Shaping a nanobody against a bacterial Ada metal-binding domain

The target is a bacterial Ada DNA repair metal-binding domain-containing protein.

Target sequence: MIRHTALDRSLLHRLLRQKKLTLGGNRNLRIYGRLDCRAGKRMNVENRVFFADEAEALANGYRPCAVCMPAAYRRWLRHQ

Starting nanobody, numbered sequentially along the chain: QVQLQESGGGLVQPGGSLRLSCAASGSISRIELMGWYRQAPGKQREPVAISFEYSPPFYAEPVKGRFTISRDNAQNKVYLQMNSLKPEDTAVYYCWLYDAGADKPSWGQGTQVTVSS

Backbone model:
Amino acid sequence: MIRHTALDRSLLHRLLRQKKLTLGGNRNLRIYGRLDCRAGKRMNVENRVFFADEAEALANGYRPCAVCMPAAYRRWLRHQ
Amino acid sequence: QVQLQESGGGLVQPGGSLRLSCAASGSISRIELMGWYRQAPGKQREPVAISFEYSPPFYAEPVKGRFTISRDNAQNKVYLQMNSLKPEDTAVYYCWLYDAGADKPSWGQGTQVTVSS
Repeated sequence: MIRHTALDRSLLHRLLRQKKLTLGGNRNLRIYGRLDCRAGKRMNVENRVFFADEAEALANGYRPCAVCMPAAYRRWLRHQ
Repeated sequence: QVQLQESGGGLVQPGGSLRLSCAASGSISRIELMGWYRQAPGKQREPVAISFEYSPPFYAEPVKGRFTISRDNAQNKVYLQMNSLKPEDTAVYYCWLYDAGADKPSWGQGTQVTVSS
């Protein structure tokens, strides 16, 4: 789990372009989602985190966004 | 606080090899990223190789196929095997670490690598 504000813009852009980071999250809400999620666009950058994949996000106690990842959210609900 | 100590730099001929080492100590919970930046004379510091906890390493394009990053999680060490060295690899190499969820990364002091005939 990587905080948005912890990395310089050049490294973050390279990691995103190379698909080393594929998901975003809100560290206050403990919700993860797609990088293009509309709900994430209004997020305070101080709350933004990045994950390599769903396995990392789930391991950090994040749940899928119900809006941009509805199938993943329904799967998560079944295991609660 | 995290302290990083690099070693293994030096002078080498083109086509040669070096192995850089970095030891991390101090208050570390879980290393998410660990790796290497370099700064050549008159240039900006740039990422070289980054080791991830759960995915394959990142390599900068100029070093792909020549450099290999590895880490020893038990000893909090990272290594950079640098093969087929070229004069353009001449730089100060900095160890770099990001602890999971930290506000900012930690930096080493740097080790000089000089590739010259």

Every structure here is predicted, and every change in binding is a computer's estimate rather than a measurement.

What happens if the binder takes S to I at position 55 in CDR2, where serine has no lasting contact, and G to S at 101 in CDR3, where glycine forms a backbone hydrogen bond with target M1? The result is expected to be a much stronger binder and becomes the running best. The bond from 101 goes, but I55 rests against target K20 and A52. That added nonpolar contact may explain the gain, though neither swap is tested alone.

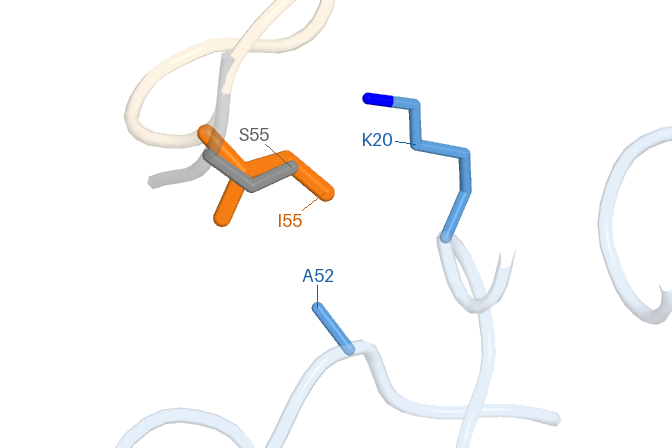
S to I at 55 near target K20 and A52, with the old side chain gray, the new one orange and target residues blue. Each close-up shows one of several predicted models, with close polar atoms joined by dashes; the description keeps to bonds found in a majority of the models.

How about F to D at 58, which lies against target R14, L15, Q18 and K20, with P to I at 105, which touches target A6? We expect a much weaker binder, and both swaps are dropped. No reliable pose emerges. Aspartate might seem suited to arginine and lysine, but it probably cannot replace a ring covering their carbon stems and the leucine.

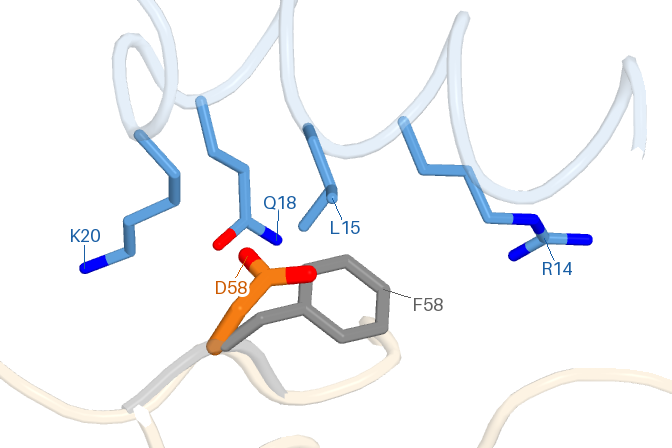
F to D at 58, overlaid on the earlier pose, with target R14, L15, Q18 and K20.

What of P to K at 56, whose backbone bonds to target K20, and Y to F at 98, which touches target I2 and A6? This pair is expected to give a weaker binder and is set aside. The backbone bond survives, F98 trades I2 for R3, and binder E32 loses its bond to target M1. That loss, or placing lysine near lysine, could be responsible.

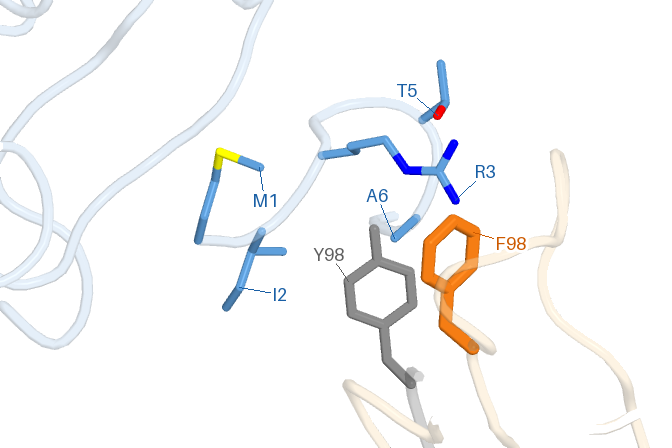
Y to F at 98, with target M1, I2, R3, T5 and A6.

Suppose we make P to Y at 56, Y to H at 59 and P to V at 105, whose partners are target K20, Q18 and A6 respectively? A much weaker binder is expected, so the running best stays. All three contacts persist, although binder W96 loses target L7. The contacts explain little, but removing two prolines may loosen the loops.

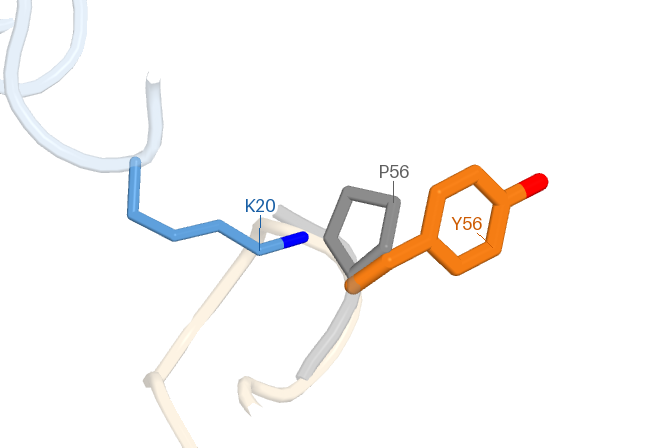
P to Y at 56 beside target K20.

What follows from Y to F at 54, which hydrogen-bonds to target E56, and P to A at 105, beside target A6? Again we expect a much weaker binder and keep neither. Both positions lose steady contact, and binder W96 again leaves target L7. Phenylalanine lacks the bonding hydroxyl, but the recurring L7 loss also casts suspicion on replacing P105.

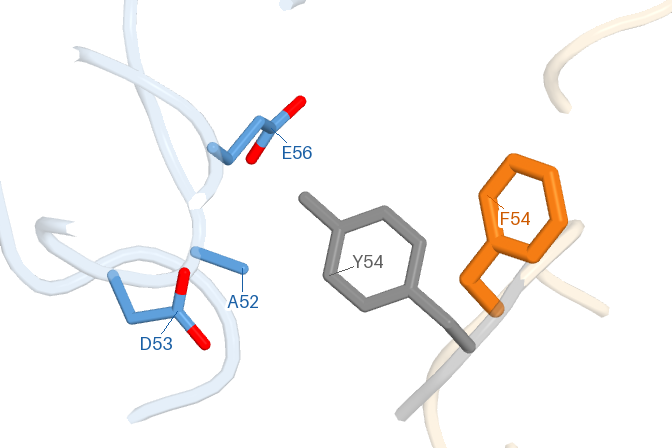
Y to F at 54, with target A52, D53 and E56.

Where do we land with L to K at 33 in CDR1, touching target I2, and F to E at 52, touching target L15 and K20? The variant is expected to be a much weaker binder and is discarded. The model cannot place it with confidence, plausibly because burying charges against isoleucine and leucine is costly.

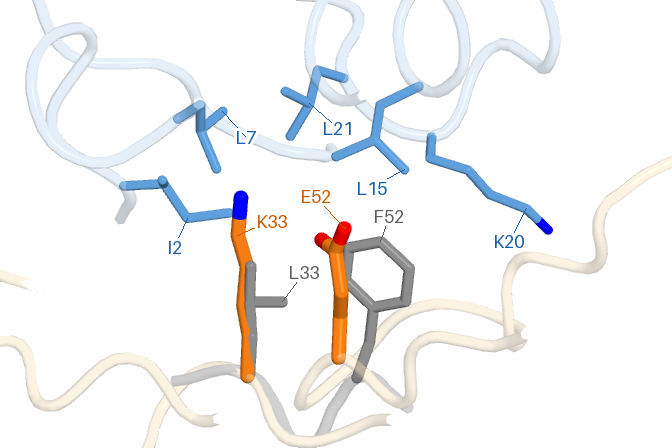
L to K at 33 and F to E at 52, overlaid on the earlier pose, with target I2, L7, L15, K20 and L21.

Binder E32 bonds to the backbone of target M1, Y54 bonds to target E56, and F58 covers target R14, L15, Q18 and K20. What do E to D at 32, Y to P at 54 and F to N at 58 do? They are expected to make a much weaker binder, and none stays. The pose is uncertain. Losing two aromatic rings is a likely cause, though three swaps share the blame.

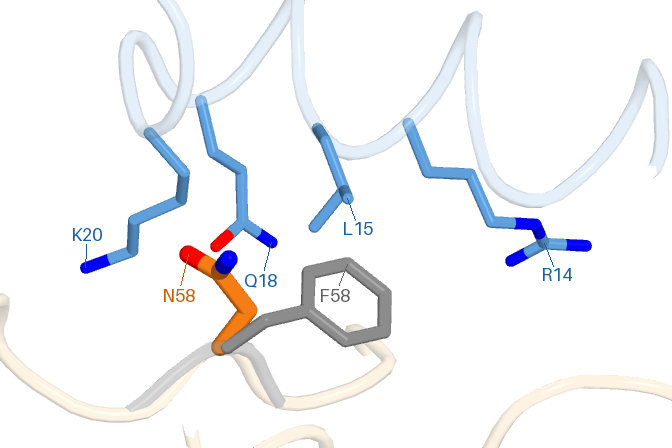
F to N at 58, overlaid on the earlier pose, with target R14, L15, Q18 and K20.

And L to P at 33, next to target I2, with D to T at 103, which forms a salt bridge with target R3? The expectation is a much weaker binder, leaving the running best unchanged. P33 only grazes I2 and L7, and T103 hardly reaches R3. Giving up nonpolar contact and a charge pair together probably accounts for it.

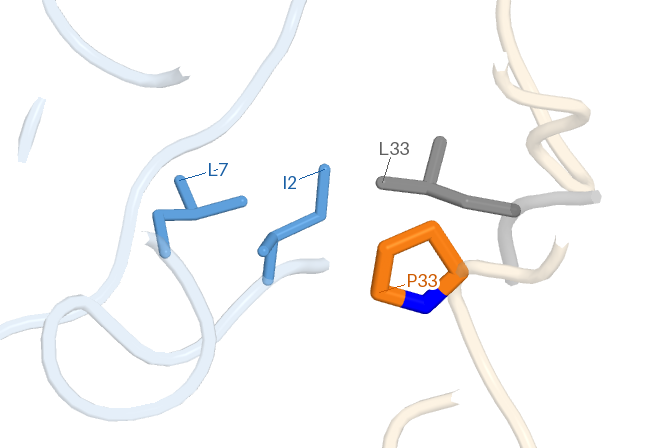
L to P at 33, with target I2 and L7.

What about P to W at 57 alone, where proline offers just a backbone bond to target K20? This design is expected to be a stronger binder and becomes the running best. Tryptophan keeps the bond and spreads over target I2, L15, K20 and L21. The pose shifts, and binder E32 loses target M1. The broad ring seems to cover a nonpolar patch that proline left unused.

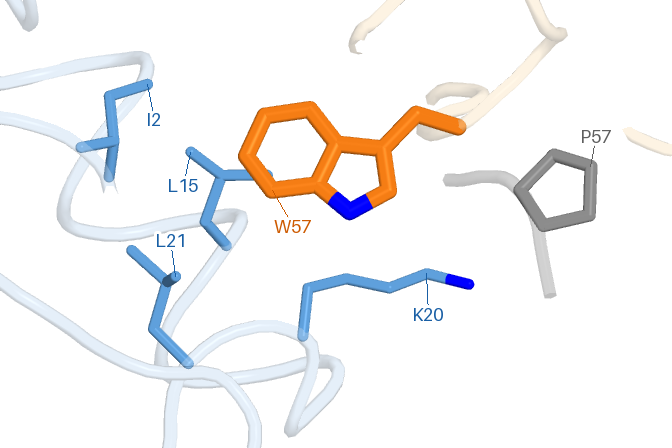
P to W at 57, with target I2, L15, K20 and L21.

How does that design respond to L to F at 33, by target I2, and Y to F at 98, by target A6? It is expected to become a much weaker binder, so both are rejected. With no dependable pose, we can only guess that a rigid ring fits poorly at 33 or that the hydroxyl at 98 matters.

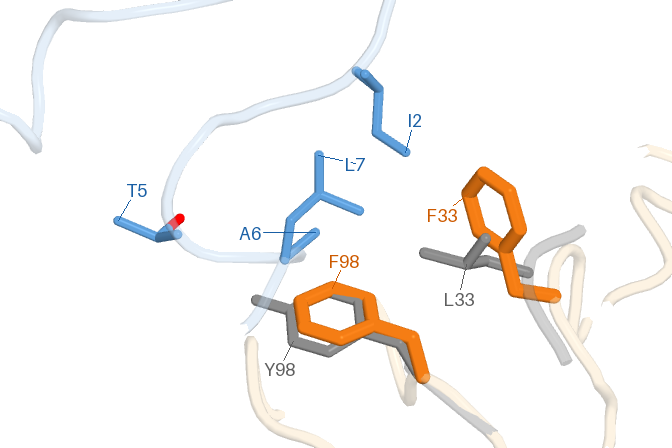
L to F at 33 and Y to F at 98, overlaid on the earlier pose, with target I2, T5, A6 and L7.

Binder L33 touches target I2, W57 covers its patch, and K104 has no lasting partner. What comes of L to N at 33, W to T at 57 and K to P at 104? A much weaker binder is the expected result, and we move on without them. The pose shifts, N33 and P104 have no steady contact, and T57 keeps only the backbone bond. Small polar side chains likely leave the patch uncovered.

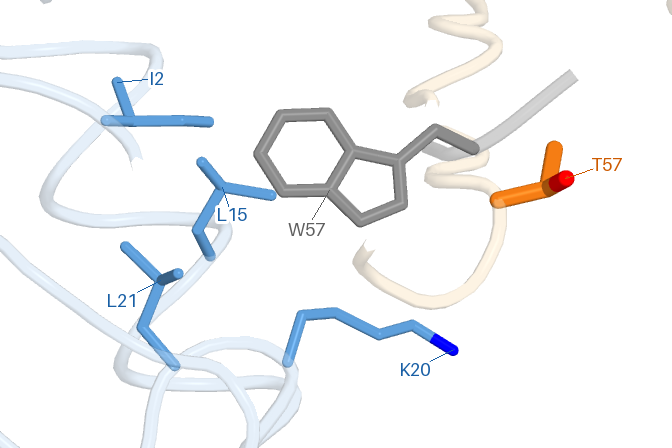
W to T at 57, with target I2, L15, K20 and L21.

What if we try F to I at 52, now against target I2, and Y to V at 59, whose backbone bonds to target Q18? We expect a much weaker binder and retain neither. No trustworthy pose results. Both new side chains branch close to the backbone, which might disturb CDR2.

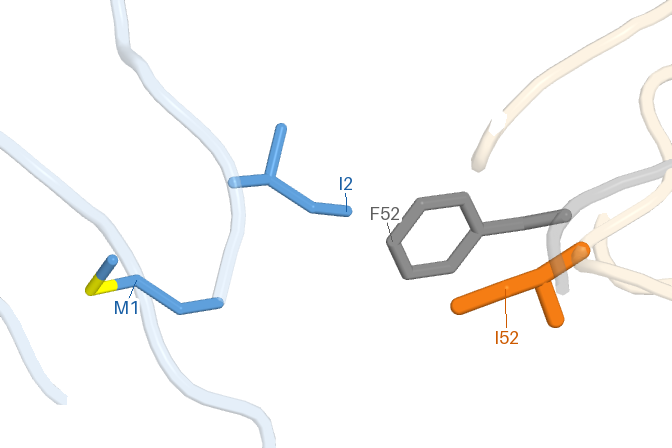
F to I at 52, with target M1 and I2.

Binder E32 currently has no steady partner, while L33 and F52 both touch target I2. What do E to Q at 32, L to M at 33 and F to L at 52 bring? Together they are expected to yield a stronger binder, the new running best. Q32 bonds to the backbone of target M1, M33 reaches both I2 and L7, and L52 just brushes I2. A neutral amide and a flexible nonpolar chain may suit this edge, but the credit cannot be divided.

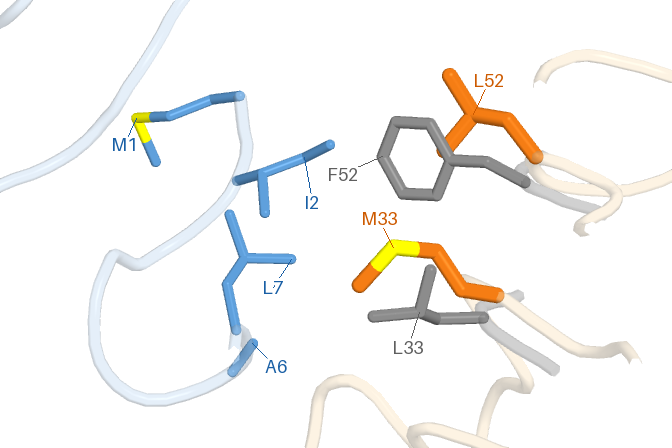
L to M at 33 and F to L at 52, with target M1, I2, A6 and L7.

From there, what of M to N at 33, L to F at 52 and W to P at 57, three residues around target I2? This combination is expected to be a much weaker binder and is not kept. Its placement is unreliable, probably because two substantial nonpolar contacts are removed at once.

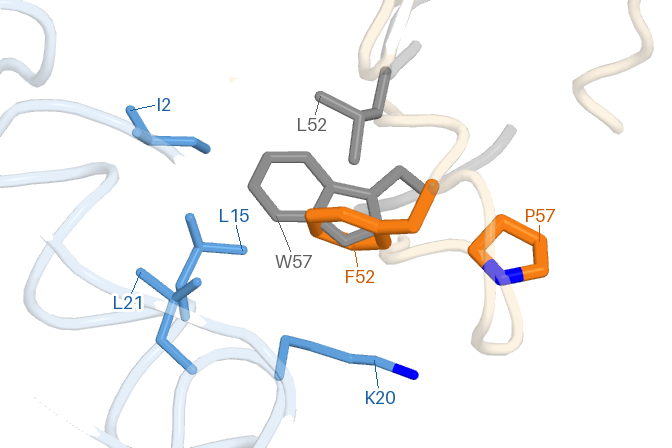
W to P at 57 and L to F at 52, with target I2, L15, K20 and L21.

Binder M33 meets target I2 and L7, I50 meets target L11, and the Y59 backbone meets target Q18. How do M to H at 33, I to Y at 50 and Y to F at 59 fare? The running best stands, as a much weaker binder is expected. The model settles on no clear pose. Rings at 33 and 50 may crowd spaces suited to slimmer chains.

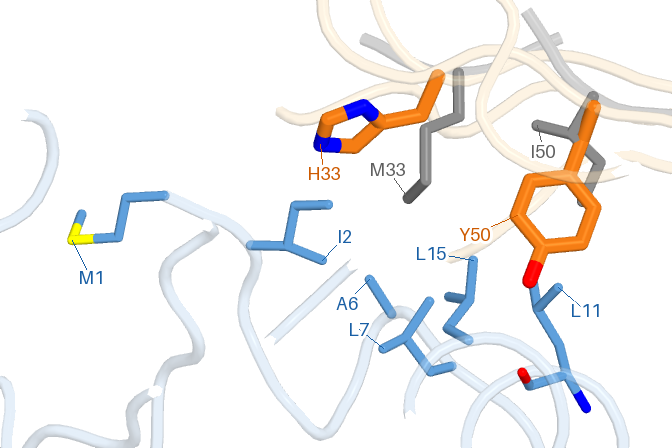
M to H at 33 and I to Y at 50, overlaid on the earlier pose, with target M1, I2, A6, L7, L11 and L15.

What happens with Q to E at 32, bonded to target M1, W to P at 57, over target I2, L15 and K20, and Y to F at 98, against target A6? We expect a much weaker binder and drop all three. F98 adds target R3, but E32 loses the M1 bond and P57 keeps only its backbone bond. Uncovering the patch again seems the likeliest cost.

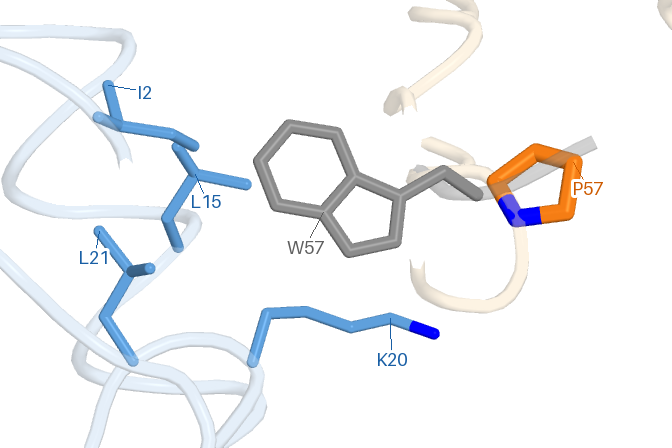
W to P at 57, with target I2, L15, K20 and L21.

Binder M33 touches target I2 and L7, Y98 touches target A6, and D103 skims target T5. What about M to F at 33, Y to L at 98 and D to L at 103? These are expected to produce a much weaker binder and are left behind. F33 loses L7, L98 keeps A6, and L103 meets target R3. Other contacts are gained too, so the contacts do not readily explain the drop.

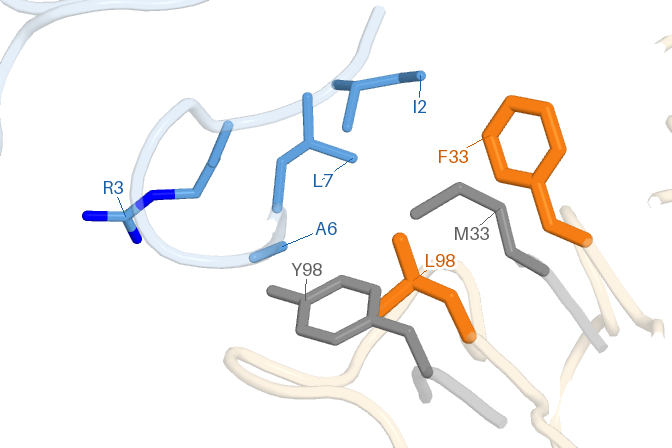
M to F at 33 and Y to L at 98, with target I2, R3, A6 and L7.

What does W to F at 57 do alone, where tryptophan covers target I2, L15 and K20? It is expected to be about as strong a binder, and tryptophan stays. F57 makes the same contacts, including the backbone bond, suggesting that either ring can serve.

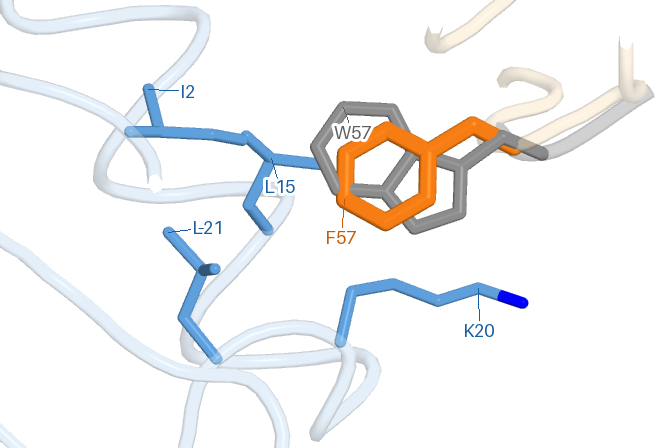
W to F at 57, with target I2, L15, K20 and L21.

The best design overall carries Q32, M33, L52, I55, W57 and S101. Its predicted interface is confident, and it is expected to be a much stronger binder than the start.

Final sequence: QVQLQESGGGLVQPGGSLRLSCAASGSISRIQMMGWYRQAPGKQREPVAISLEYIPWFYAEPVKGRFTISRDNAQNKVYLQMNSLKPEDTAVYYCWLYDASADKPSWGQGTQVTVSS

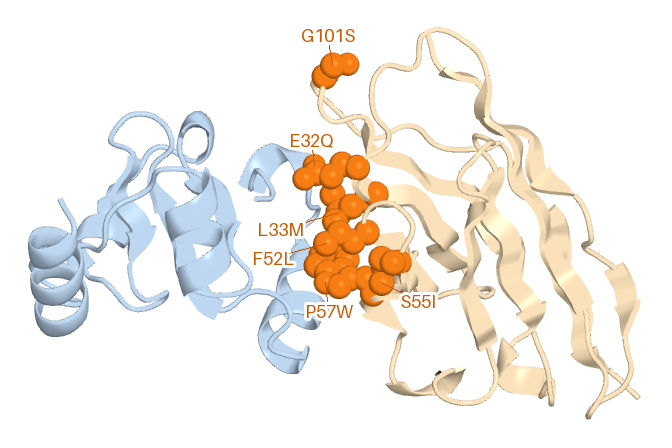
The final complex, with the target pale blue, the binder pale orange and side chains that differ from the start as orange spheres.

So what does this target want? The predictions favor nonpolar cover for its I2, L7, L11 and L15. In the binder, that means an aromatic ring at 57, the one gain traced to a single swap, along with F58, a flexible nonpolar chain such as methionine at 33, and I50 and W96 against target L11. Binder Y98 covers target A6.

Polar contacts surround this core: binder Q32 with target M1, backbone bonds from 57 and 59 to target K20 and Q18, and framework Y37, E46 and E61 with target D8, R14 and Q18, though those framework residues are never varied. The predictions disfavor charged, polar or ring side chains at 33, charge at 52, small residues at 57 or 58, and replacing Y98 or P105. Most of these warnings come from combined swaps, so they remain inferences.